Student: How does a small helical protein grip a surface that is greasy in the middle but edged with acids, with a lone arginine among them? The target is the endoribonuclease YbeY from an Acidimicrobiaceae bacterium, and the binder is a 67-residue minibinder.
Target sequence: MGHTRVTNVSGSSSPAGSTRVHVDVDDRQQAHQFDIDHLVALLASTLAAQHDPLQAGPGQDAAVEQEAEVGLAFISLDEMAELNTAHMGGSGPTDVLAFPIDGVAPAGSIPAGQPAMFGDIVICPAMADRAPQSLADELALLVVHGALHLLGHDHAEPDEAALMKGLEQEMLEQFHKS
Starting binder sequence: MKTPREIFKEIEKETKELVKEIKKAGYANLEQRKKKFRKNRELLRLFFDNSQDKELQKKTFKVIKML

Structure prediction before any mutation:
């Protein structure tokens, strides 16, 4: 249904191992055009950089190549309004939702060496287009934001919000604006 | 040819069994985690494809929340 894209990305800017991220893309909207290939690369780079290989457990070699799966969907304003209403109980559309799998699993519950199943990010470009920055920059922010949510980050508390915002800025500086 | 409600019933049954298996065995089984990833995507697509059937959408999202 969507397009599967495979991106082979080093696990961080350090000399540690690499992660092969399989991104399943589903663009369901037609109102906006943007650089999907760039956003896929940004998503893969963010997940690879921020995924902690030590969650793989004792004995995992940092040089070991890791596999990962993630979904990225772009949906219409009406589709997001319906989804967010079901998710949040009537709030109308929002710009991004994340549906994590491994990032919210209990610590230590996933055996070493297994591929990561990160989950799905769902973005509404029509909502992104309402932000004061360019559509390209806002979509990049939402991709990074969604990726951090898939990894279990949250911004409910002030310290969590500050950390997550700092990570967002770091990933955008490294992979989007460079 | 299966209708969207027939497709939902199959996915719902498979998802309920998968959730039970994961609860019993934990997150150790890679194939079950792969199925969970695929079921999430199938349910989201079913949700988006059936905007004219709000009851189906509501039921579909309840299954998404089980995952």
């Amino acid at each position: 249904m969507g397009h599967t894209r495979v991106t082979n990305v080093s696990g961080s800017s350090s000399p540690a191992g690499s992660t092969r991220v399989h991104v399943d893309v589903d663009d369901r909207q037609q109102a906006h055009q943007f650089d999907i290939d760039h956003l896929v690369a940004l998503l893969a780079s963010t997940l690879a950089a921020q995924h902690d290989p030590l969650q793989a457990g004792p004995g995992q070699d940092a040089a070991v190549e890791q596999e990962a799966e993630v979904g990225l969907a772009f949906i219409s304003l009406d589709e997001m309004a319906e989804l967010n209403t079901a998710h949040m109980g009537g709030s109308g559309p929002t710009d991004v939702l994340a549906f994590p799998i491994d990032g919210v699993a209990p610590a230590g519950s996933i055996p070493a060496g297994q591929p990561a199943m990160f989950g799905d990010i769902v973005i509404c470009p029509a909502m992104a287009d309402r932000a004061p920055q360019s559509l390209a920059d806002e979509l990049a922010l939402l991709v990074v934001h969604g990726a951090l949510h898939l990894l279990g980050h949250d911004h409910a508390e002030p310290d969590e919000a500050a950390l997550m915002k700092g990570l967002e800025q770091e990933m955008l500086e490294q992979f989007h604006k460079s | 040819m299966k209708t969207p409600r027939e497709i939902f019933k199959e996915i719902e049954k498979e998802t309920k069994e998968l959730v039970k298996e994961i609860k019993k065995a934990g997150y150790a089984n890679l194939e079950q985690r792969k199925k969970k990833f695929r079921k999430n995507r199938e349910l989201l697509r079913l949700f988006f494809d059936n905007s004219q059937d709000k009851e189906l959408q509501k039921k579909t999202f309840k299954v998404i929340k089980m995952l």

Tutor: Every part of that surface asks for something different. The target's V70, L83, F99 and M117 offer nonpolar surface, D24, D26, E82, D102 and D120 carry negative charge, and R28 is positive. The binder faces them mostly with helix 2, helped by helix 3. Keep in mind that both the structures and the binding outcomes here are computed from modelled complexes, not measured.

Student: Start with L30F + F48I, both on helix 2. How does that variant compare with the starting design?

Tutor: It ranks far lower, so the starting design stays the working design. F48 packs on the target's R28, I75, E79 and L83, but I48 keeps only E79. F30 adds M117 to L30's contact with P115, while the binder's Y27 and A28 lose their loop contacts. The shrunken contact around position 48 probably hurts, though the two changes can't be separated.

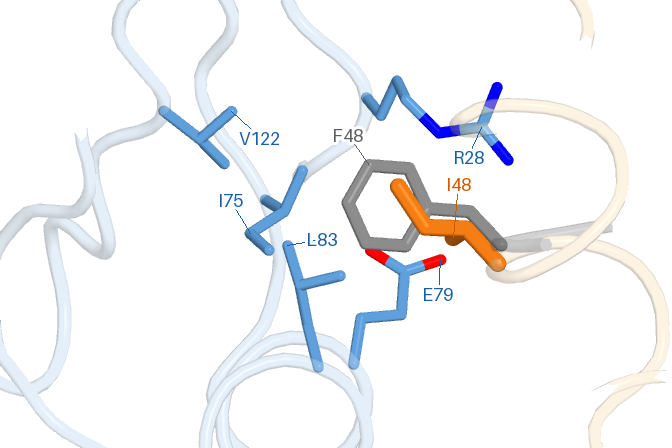
F48I, with the old side chain in gray, the new one in orange and the target's R28, I75, E79, L83 and V122 in blue. Dashes in these pictures mark polar contacts in a single prediction; only those that persist from model to model count as bonds in the text.

Student: What about R41Q + F48L, also on helix 2?

Tutor: This one scores far below the working design, which is unchanged. R41 forms salt bridges with the target's D24 and D120, and F48 fills the spot just described. The variant's modelled placement is too uncertain to read new contacts from. Losing R41's charge beside two acids may matter, but the pairing leaves that open.

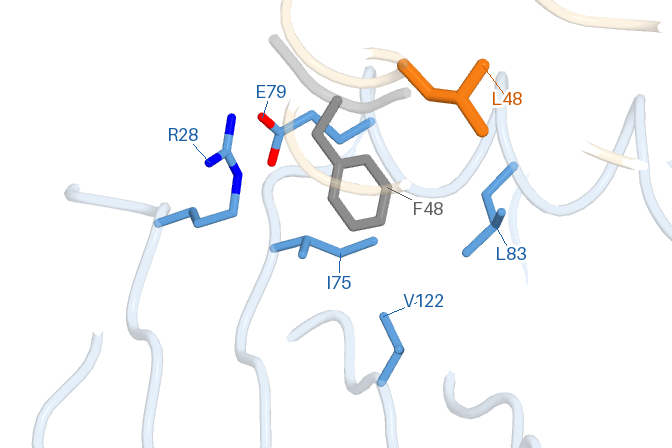
F48L laid onto the earlier design's pose, near the target's R28, I75, E79, L83 and V122.

Student: Now F48L + F61M, the second change being on helix 3?

Tutor: That variant ranks higher and becomes the working design, carrying both changes. L48 still packs on the target's R28, I75 and E79, gives up L83, and has a backbone hydrogen bond to R28. M61 keeps A86 and H87 but also leaves L83. Nearby, the binder's K65 now hydrogen-bonds to the backbone of A86 and packs on H87. Those added polar contacts may outweigh the lost packing, but neither change can claim the gain alone.

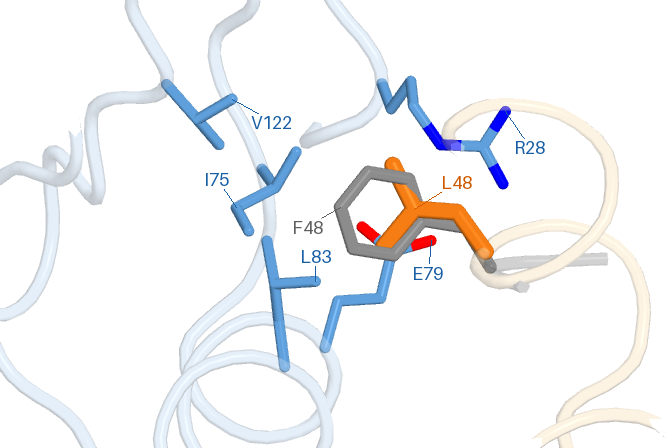
F48L beside the target's R28, I75, E79, L83 and V122.

Student: Next is R33V + F37N, both on helix 2. Better or worse?

Tutor: Far worse in the ranking, so neither change is kept. R33 has a salt bridge with the target's D102 and hydrogen bonds to Q114 and the backbone of P115. F37 packs across E69, V70, I101, M117 and G119. No dependable placement emerges for the variant. Valine has no charge to offer D102, and asparagine is smaller and more polar than phenylalanine, so both losses plausibly contribute.

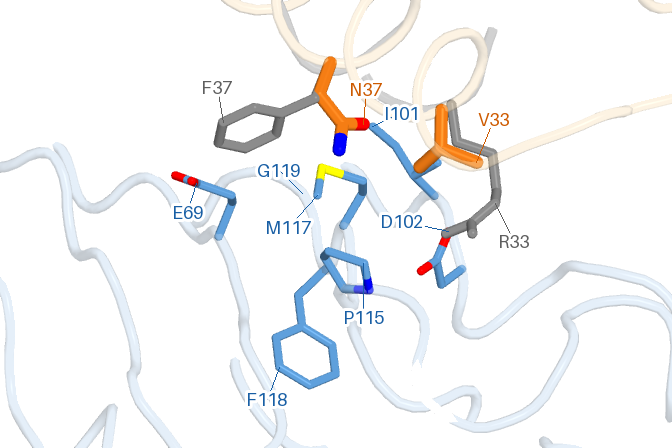
R33V and F37N laid onto the earlier design's pose, near the target's E69, I101, D102, P115, M117, F118 and G119.

Student: And Q57M + I64P, both on helix 3?

Tutor: Affinity is expected to fall sharply, and the working design stands. Q57 hydrogen-bonds to the target's E82, and I64 packs on F99. The variant's position on the target can't be modelled with confidence. Proline tends to disrupt helices, which is a likely reason, although Q57M may add to the harm.

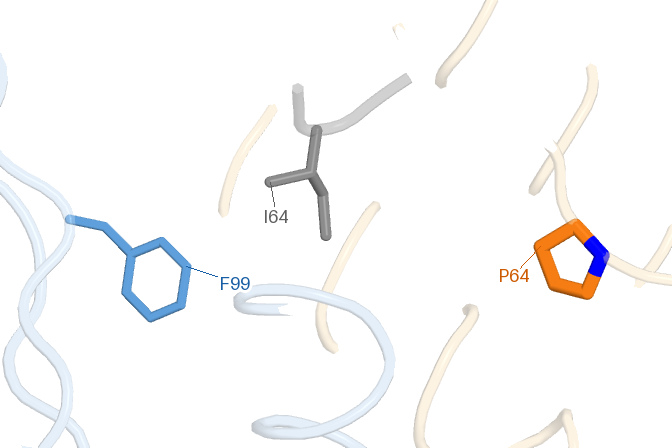
I64P laid onto the earlier design's pose, near the target's F99.

Student: K36L + F37W puts two larger-looking nonpolar choices side by side on helix 2. Where does it land?

Tutor: Far below the working design, so it is set aside. W37 reaches the target's G71 and D120 but loses M117, and L36 keeps only a faint contact with I101, where K36 packed properly. The binder's R41 also loses its packing on D120. Tryptophan's extra bulk may disturb the neighbouring contacts, though K36L could share the blame.

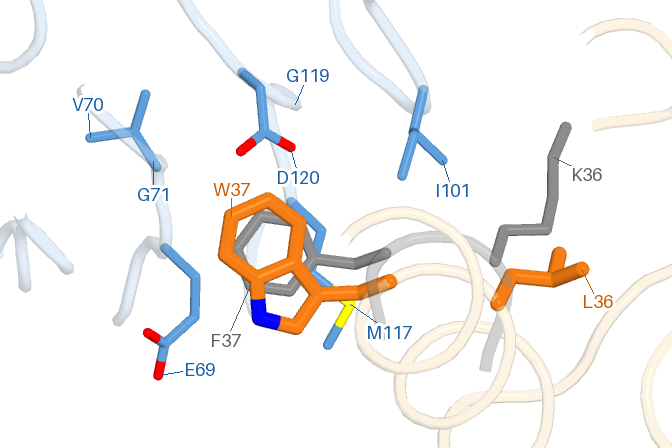
K36L and F37W near the target's E69, V70, G71, I101, M117, G119 and D120.

Student: Then I11L + N40Q, one on helix 1 and one on helix 2?

Tutor: This variant scores above the working design and replaces it, with both changes carried forward. Position 11 has no steady contact with the target before or after. N40 hydrogen-bonds to the target's D120. Q40 keeps that bond, adds one to the backbone of F99, and packs on F99 and I101. Glutamine's longer side chain probably helps it reach more, but I11L isn't tested separately.

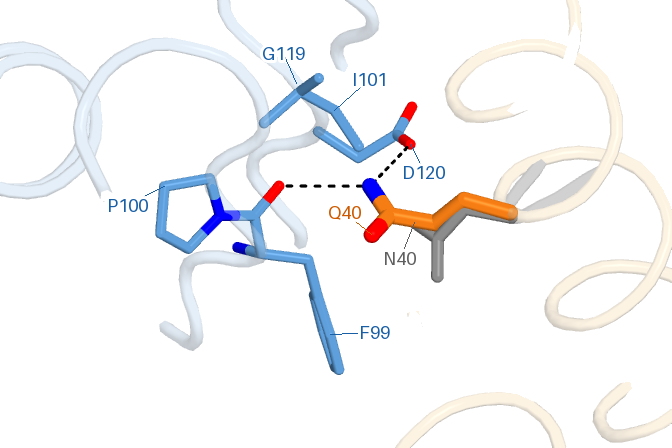
N40Q near the target's F99, P100, I101, G119 and D120.

Student: How does F37R + M61H do, with one change on each of helices 2 and 3?

Tutor: It ranks far lower, and the working design is kept. F37 covers the target's E69, V70, I101, M117 and G119, while M61 touches A86 and H87. The variant gives no trustworthy view of what replaces them. A charged arginine is probably a poor substitute for an aromatic ring against V70 and M117, but M61H clouds the reading.

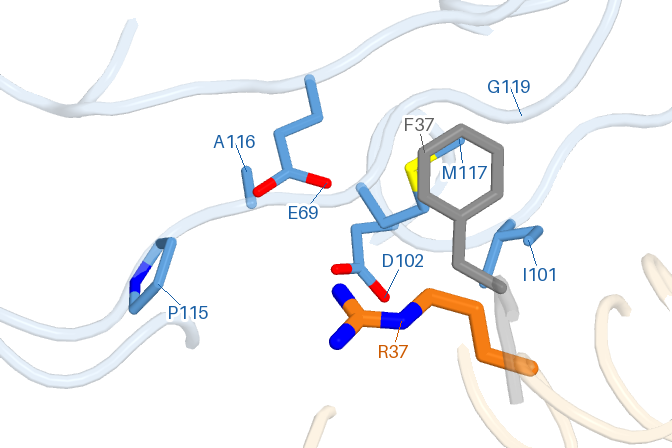
F37R near the target's E69, I101, D102, P115, A116, M117 and G119.

Student: F37Y + Q57Y keeps an aromatic ring at 37. Is that enough?

Tutor: No, predicted affinity drops a long way, and neither tyrosine is retained. Y37 still packs on the target's E69, V70, M117 and G119 and hydrogen-bonds to the backbone of V70 and G71, but it loses I101. Y57 keeps the bond to E82 and packs on it too. The binder's R41 loses its packing on D120. These modest losses don't explain so large a fall.

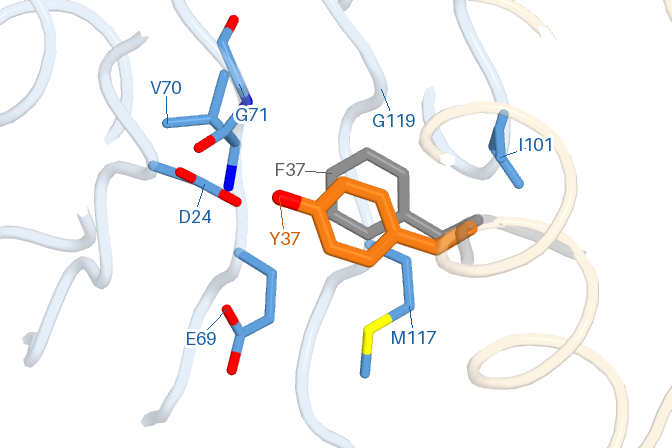
F37Y near the target's D24, E69, V70, G71, I101, M117 and G119.

Student: What happens with Q40R + M61F?

Tutor: The variant falls far below the working design, which remains in place. R40 keeps the contacts with the target's F99 and I101 but loses the hydrogen bond to D120, and F61 has no steady contact. The binder's R33, K36 and I64 each lose packing as well, against a small gain from Y27 on P111. The fall probably reflects this broad loosening. Phenylalanine at 61 did touch the target in the starting design, so it isn't ruled out by itself.

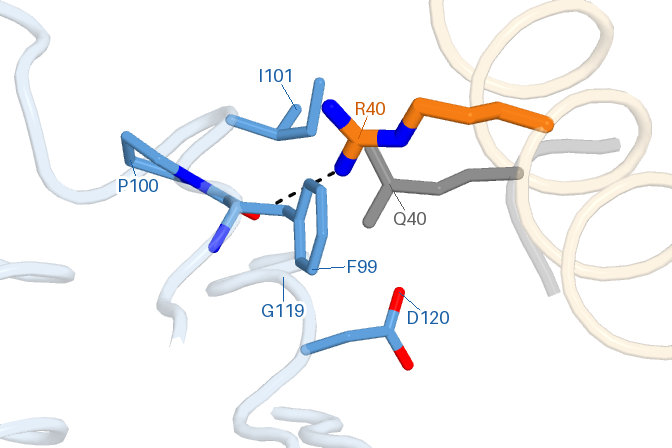
Q40R near the target's F99, P100, I101, G119 and D120.

Student: Q40H + L44K brings a positive charge to position 44 on helix 2. Does D120 reward it?

Tutor: Not overall: the variant ranks lower, by a plain margin rather than a huge one, and isn't adopted. K44 does form a salt bridge with the target's D120 and still packs on F99, and the binder's R41 pairs with D120 too. But H40 keeps only its packing on F99, and K36, L48 and I64 each lose a nonpolar contact. The added charge pairs apparently don't repay those losses.

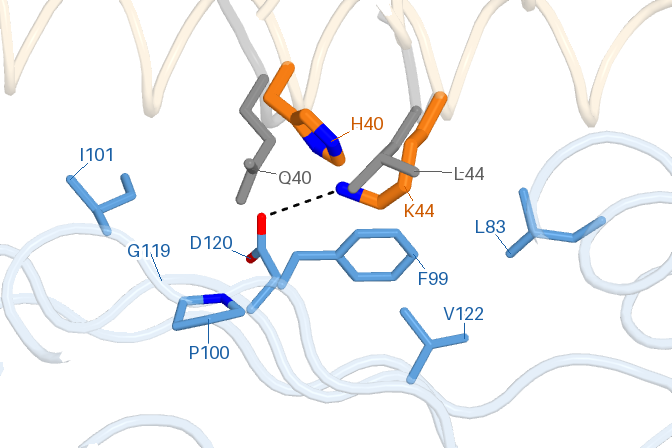
Q40H and L44K near the target's L83, F99, P100, I101, G119, D120 and V122.

Student: And F47W + K54M, on helices 2 and 3?

Tutor: It scores far below the working design, so both are dropped. W47 holds the target's E82 and L83 but loses A86, and M54 has no steady contact where K54 had a salt bridge with E82. Hydrogen bonds from the binder's Q40 to D120 and Q57 to E82 also go. Methionine has no charge to pair with E82, a likely part of the cost, with F47W's share unknown.

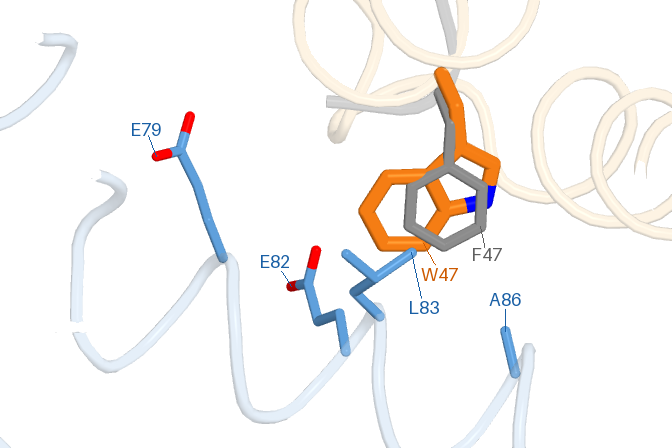
F47W near the target's E79, E82, L83 and A86.

Student: Try two tyrosines, L48Y + K65Y?

Tutor: Affinity is expected to be much reduced, and the working design holds. L48 packs on the target's R28, I75 and E79, with a backbone hydrogen bond to R28. K65 hydrogen-bonds to the backbone of A86 and H87 and packs on H87. The variant has no reliable placement, so the contacts can't show which tyrosine does the damage.

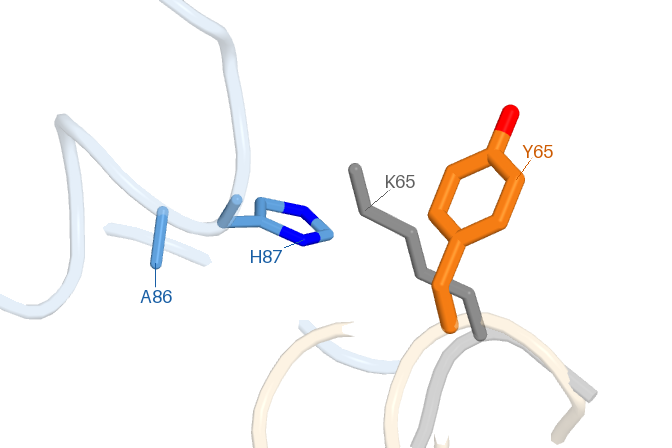
K65Y laid onto the earlier design's pose, near the target's A86 and H87.

Student: D49Y + K54F replaces two charged residues with aromatic ones. What then?

Tutor: A far lower rank, and no change to the working design. D49 has a salt bridge with the target's R28, and K54 has one with E82. Neither tyrosine nor phenylalanine can supply those charges, which probably explains much of the fall, even though the variant's own contacts are too uncertain to describe.

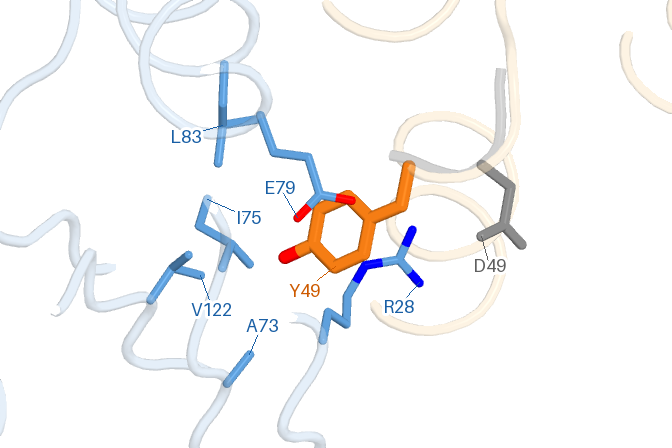
D49Y laid onto the earlier design's pose, near the target's R28, A73, I75, E79, L83 and V122.

Student: K34Y + L48F returns position 48 to its original residue. Does that matter?

Tutor: The pair ranks far lower and isn't kept. K34 packs on the target's M117, and L48 makes the contacts with R28, I75 and E79. The model settles on no clear placement. Phenylalanine at 48 was tolerated in the starting design, so K34Y is a suspect, but nothing here isolates it.

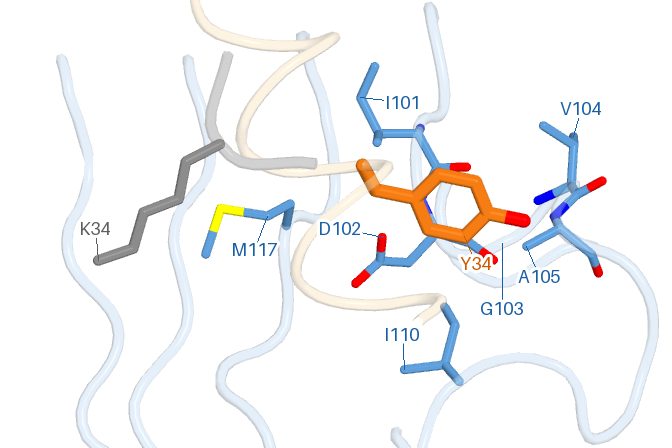
K34Y laid onto the earlier design's pose, near the target's I101, D102, G103, V104, A105, I110 and M117.

Student: K36M + R41Q removes two positive charges from helix 2, beside an acidic edge. Which way does it go?

Tutor: Up: it scores above the working design and takes its place with both changes. M36 packs on the target's I101, as K36 did. R41's salt bridge with D24 and packing on D120 give way to Q41's hydrogen bonds to both acids. Neutral glutamine evidently can serve here, yet R41Q also appeared in a much weaker variant with F48L, in an earlier background. The contacts don't settle that difference.

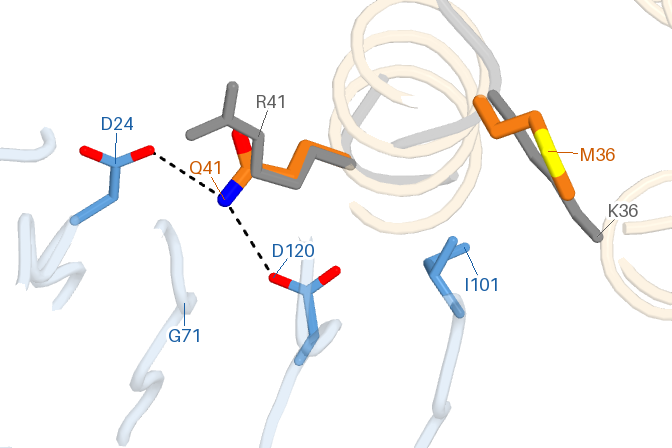
K36M and R41Q near the target's D24, G71, I101 and D120.

Student: What of K34I + F37N?

Tutor: It ranks far below the new working design, which stands. K34 packs on the target's M117, and F37 on E69, V70, M117 and G119. The variant can't be placed confidently. Small, polar asparagine probably leaves the nonpolar patch poorly covered, though K34I may matter too.

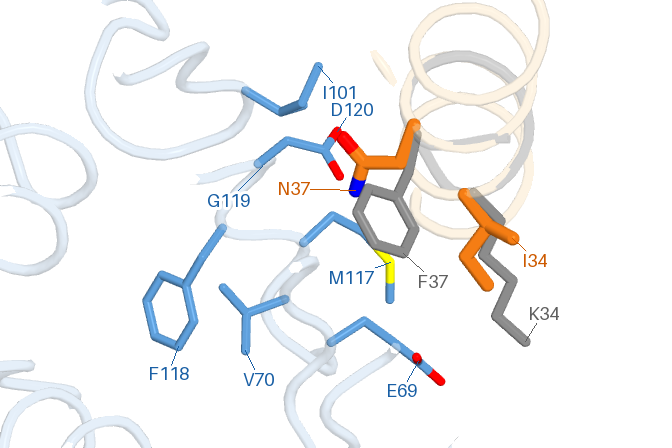
K34I and F37N laid onto the earlier design's pose, near the target's E69, V70, I101, M117, F118, G119 and D120.

Student: And R33V + Q40M?

Tutor: Predicted affinity falls steeply, and neither is accepted. R33 pairs with the target's D102 and hydrogen-bonds to Q114 and the backbone of P115. Q40 bonds to D120 and the backbone of F99. Valine and methionine can't replace that charge and those hydrogen bonds, a likely cause, though no clear placement confirms it.

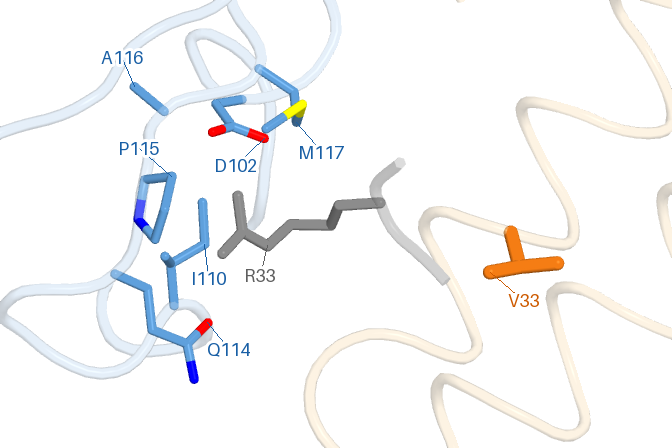
R33V laid onto the earlier design's pose, near the target's D102, I110, Q114, P115, A116 and M117.

Student: So which design finishes on top, and by how much?

Tutor: The one carrying I11L, K36M, N40Q, R41Q, F48L and F61M. It ranks far higher than the starting design, though whether it truly binds is unknown.
Final binder sequence: MKTPREIFKELEKETKELVKEIKKAGYANLEQRKKMFRKQQELLRLFLDNSQDKELQKKTMKVIKML

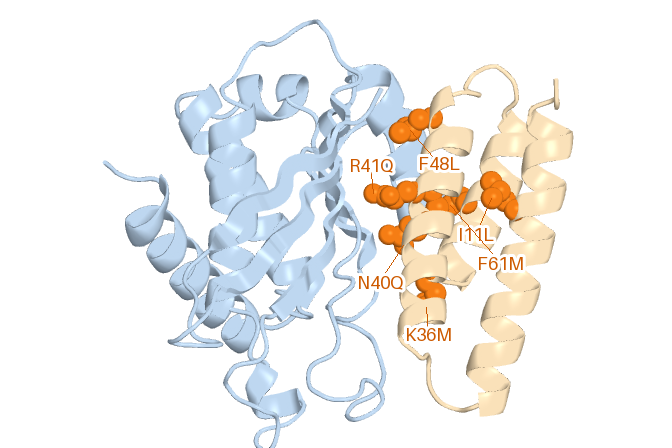
The whole final complex, with the target in pale blue, the binder in pale orange and the side chains that differ from the start as orange spheres.

Student: What does this target want from a binder, then?

Tutor: The predictions favor a nonpolar centre with well-matched polar contacts around it. At 37, keep phenylalanine over V70 and M117: asparagine, arginine, tyrosine and tryptophan all came in variants that rank far lower, each with a partner change. At 48, leucine looks suitable beside R28, I75 and E79, while isoleucine and tyrosine appeared only in poor variants. Leucine at 44 and phenylalanine at 47 cover F99 and L83, and their tested replacements did no better.

Around that centre, match each charge. Arginine at 33 suits D102, aspartate at 49 suits R28, and lysine at 54 suits E82. Glutamine at 40 can serve D120 and the backbone of F99 together; arginine, histidine and methionine there all came in lower-ranked variants. Glutamine at 41 can bond to D24 and D120, but its record is mixed. On helix 3, methionine at 61 and lysine at 65 fit around A86 and H87, and proline at 64 is best avoided.

More broadly, avoid trading a matched charge for a neutral side chain, or adding a salt bridge at the expense of nonpolar packing. Since every variant joined two changes, treat these as leanings for single positions, not proofs.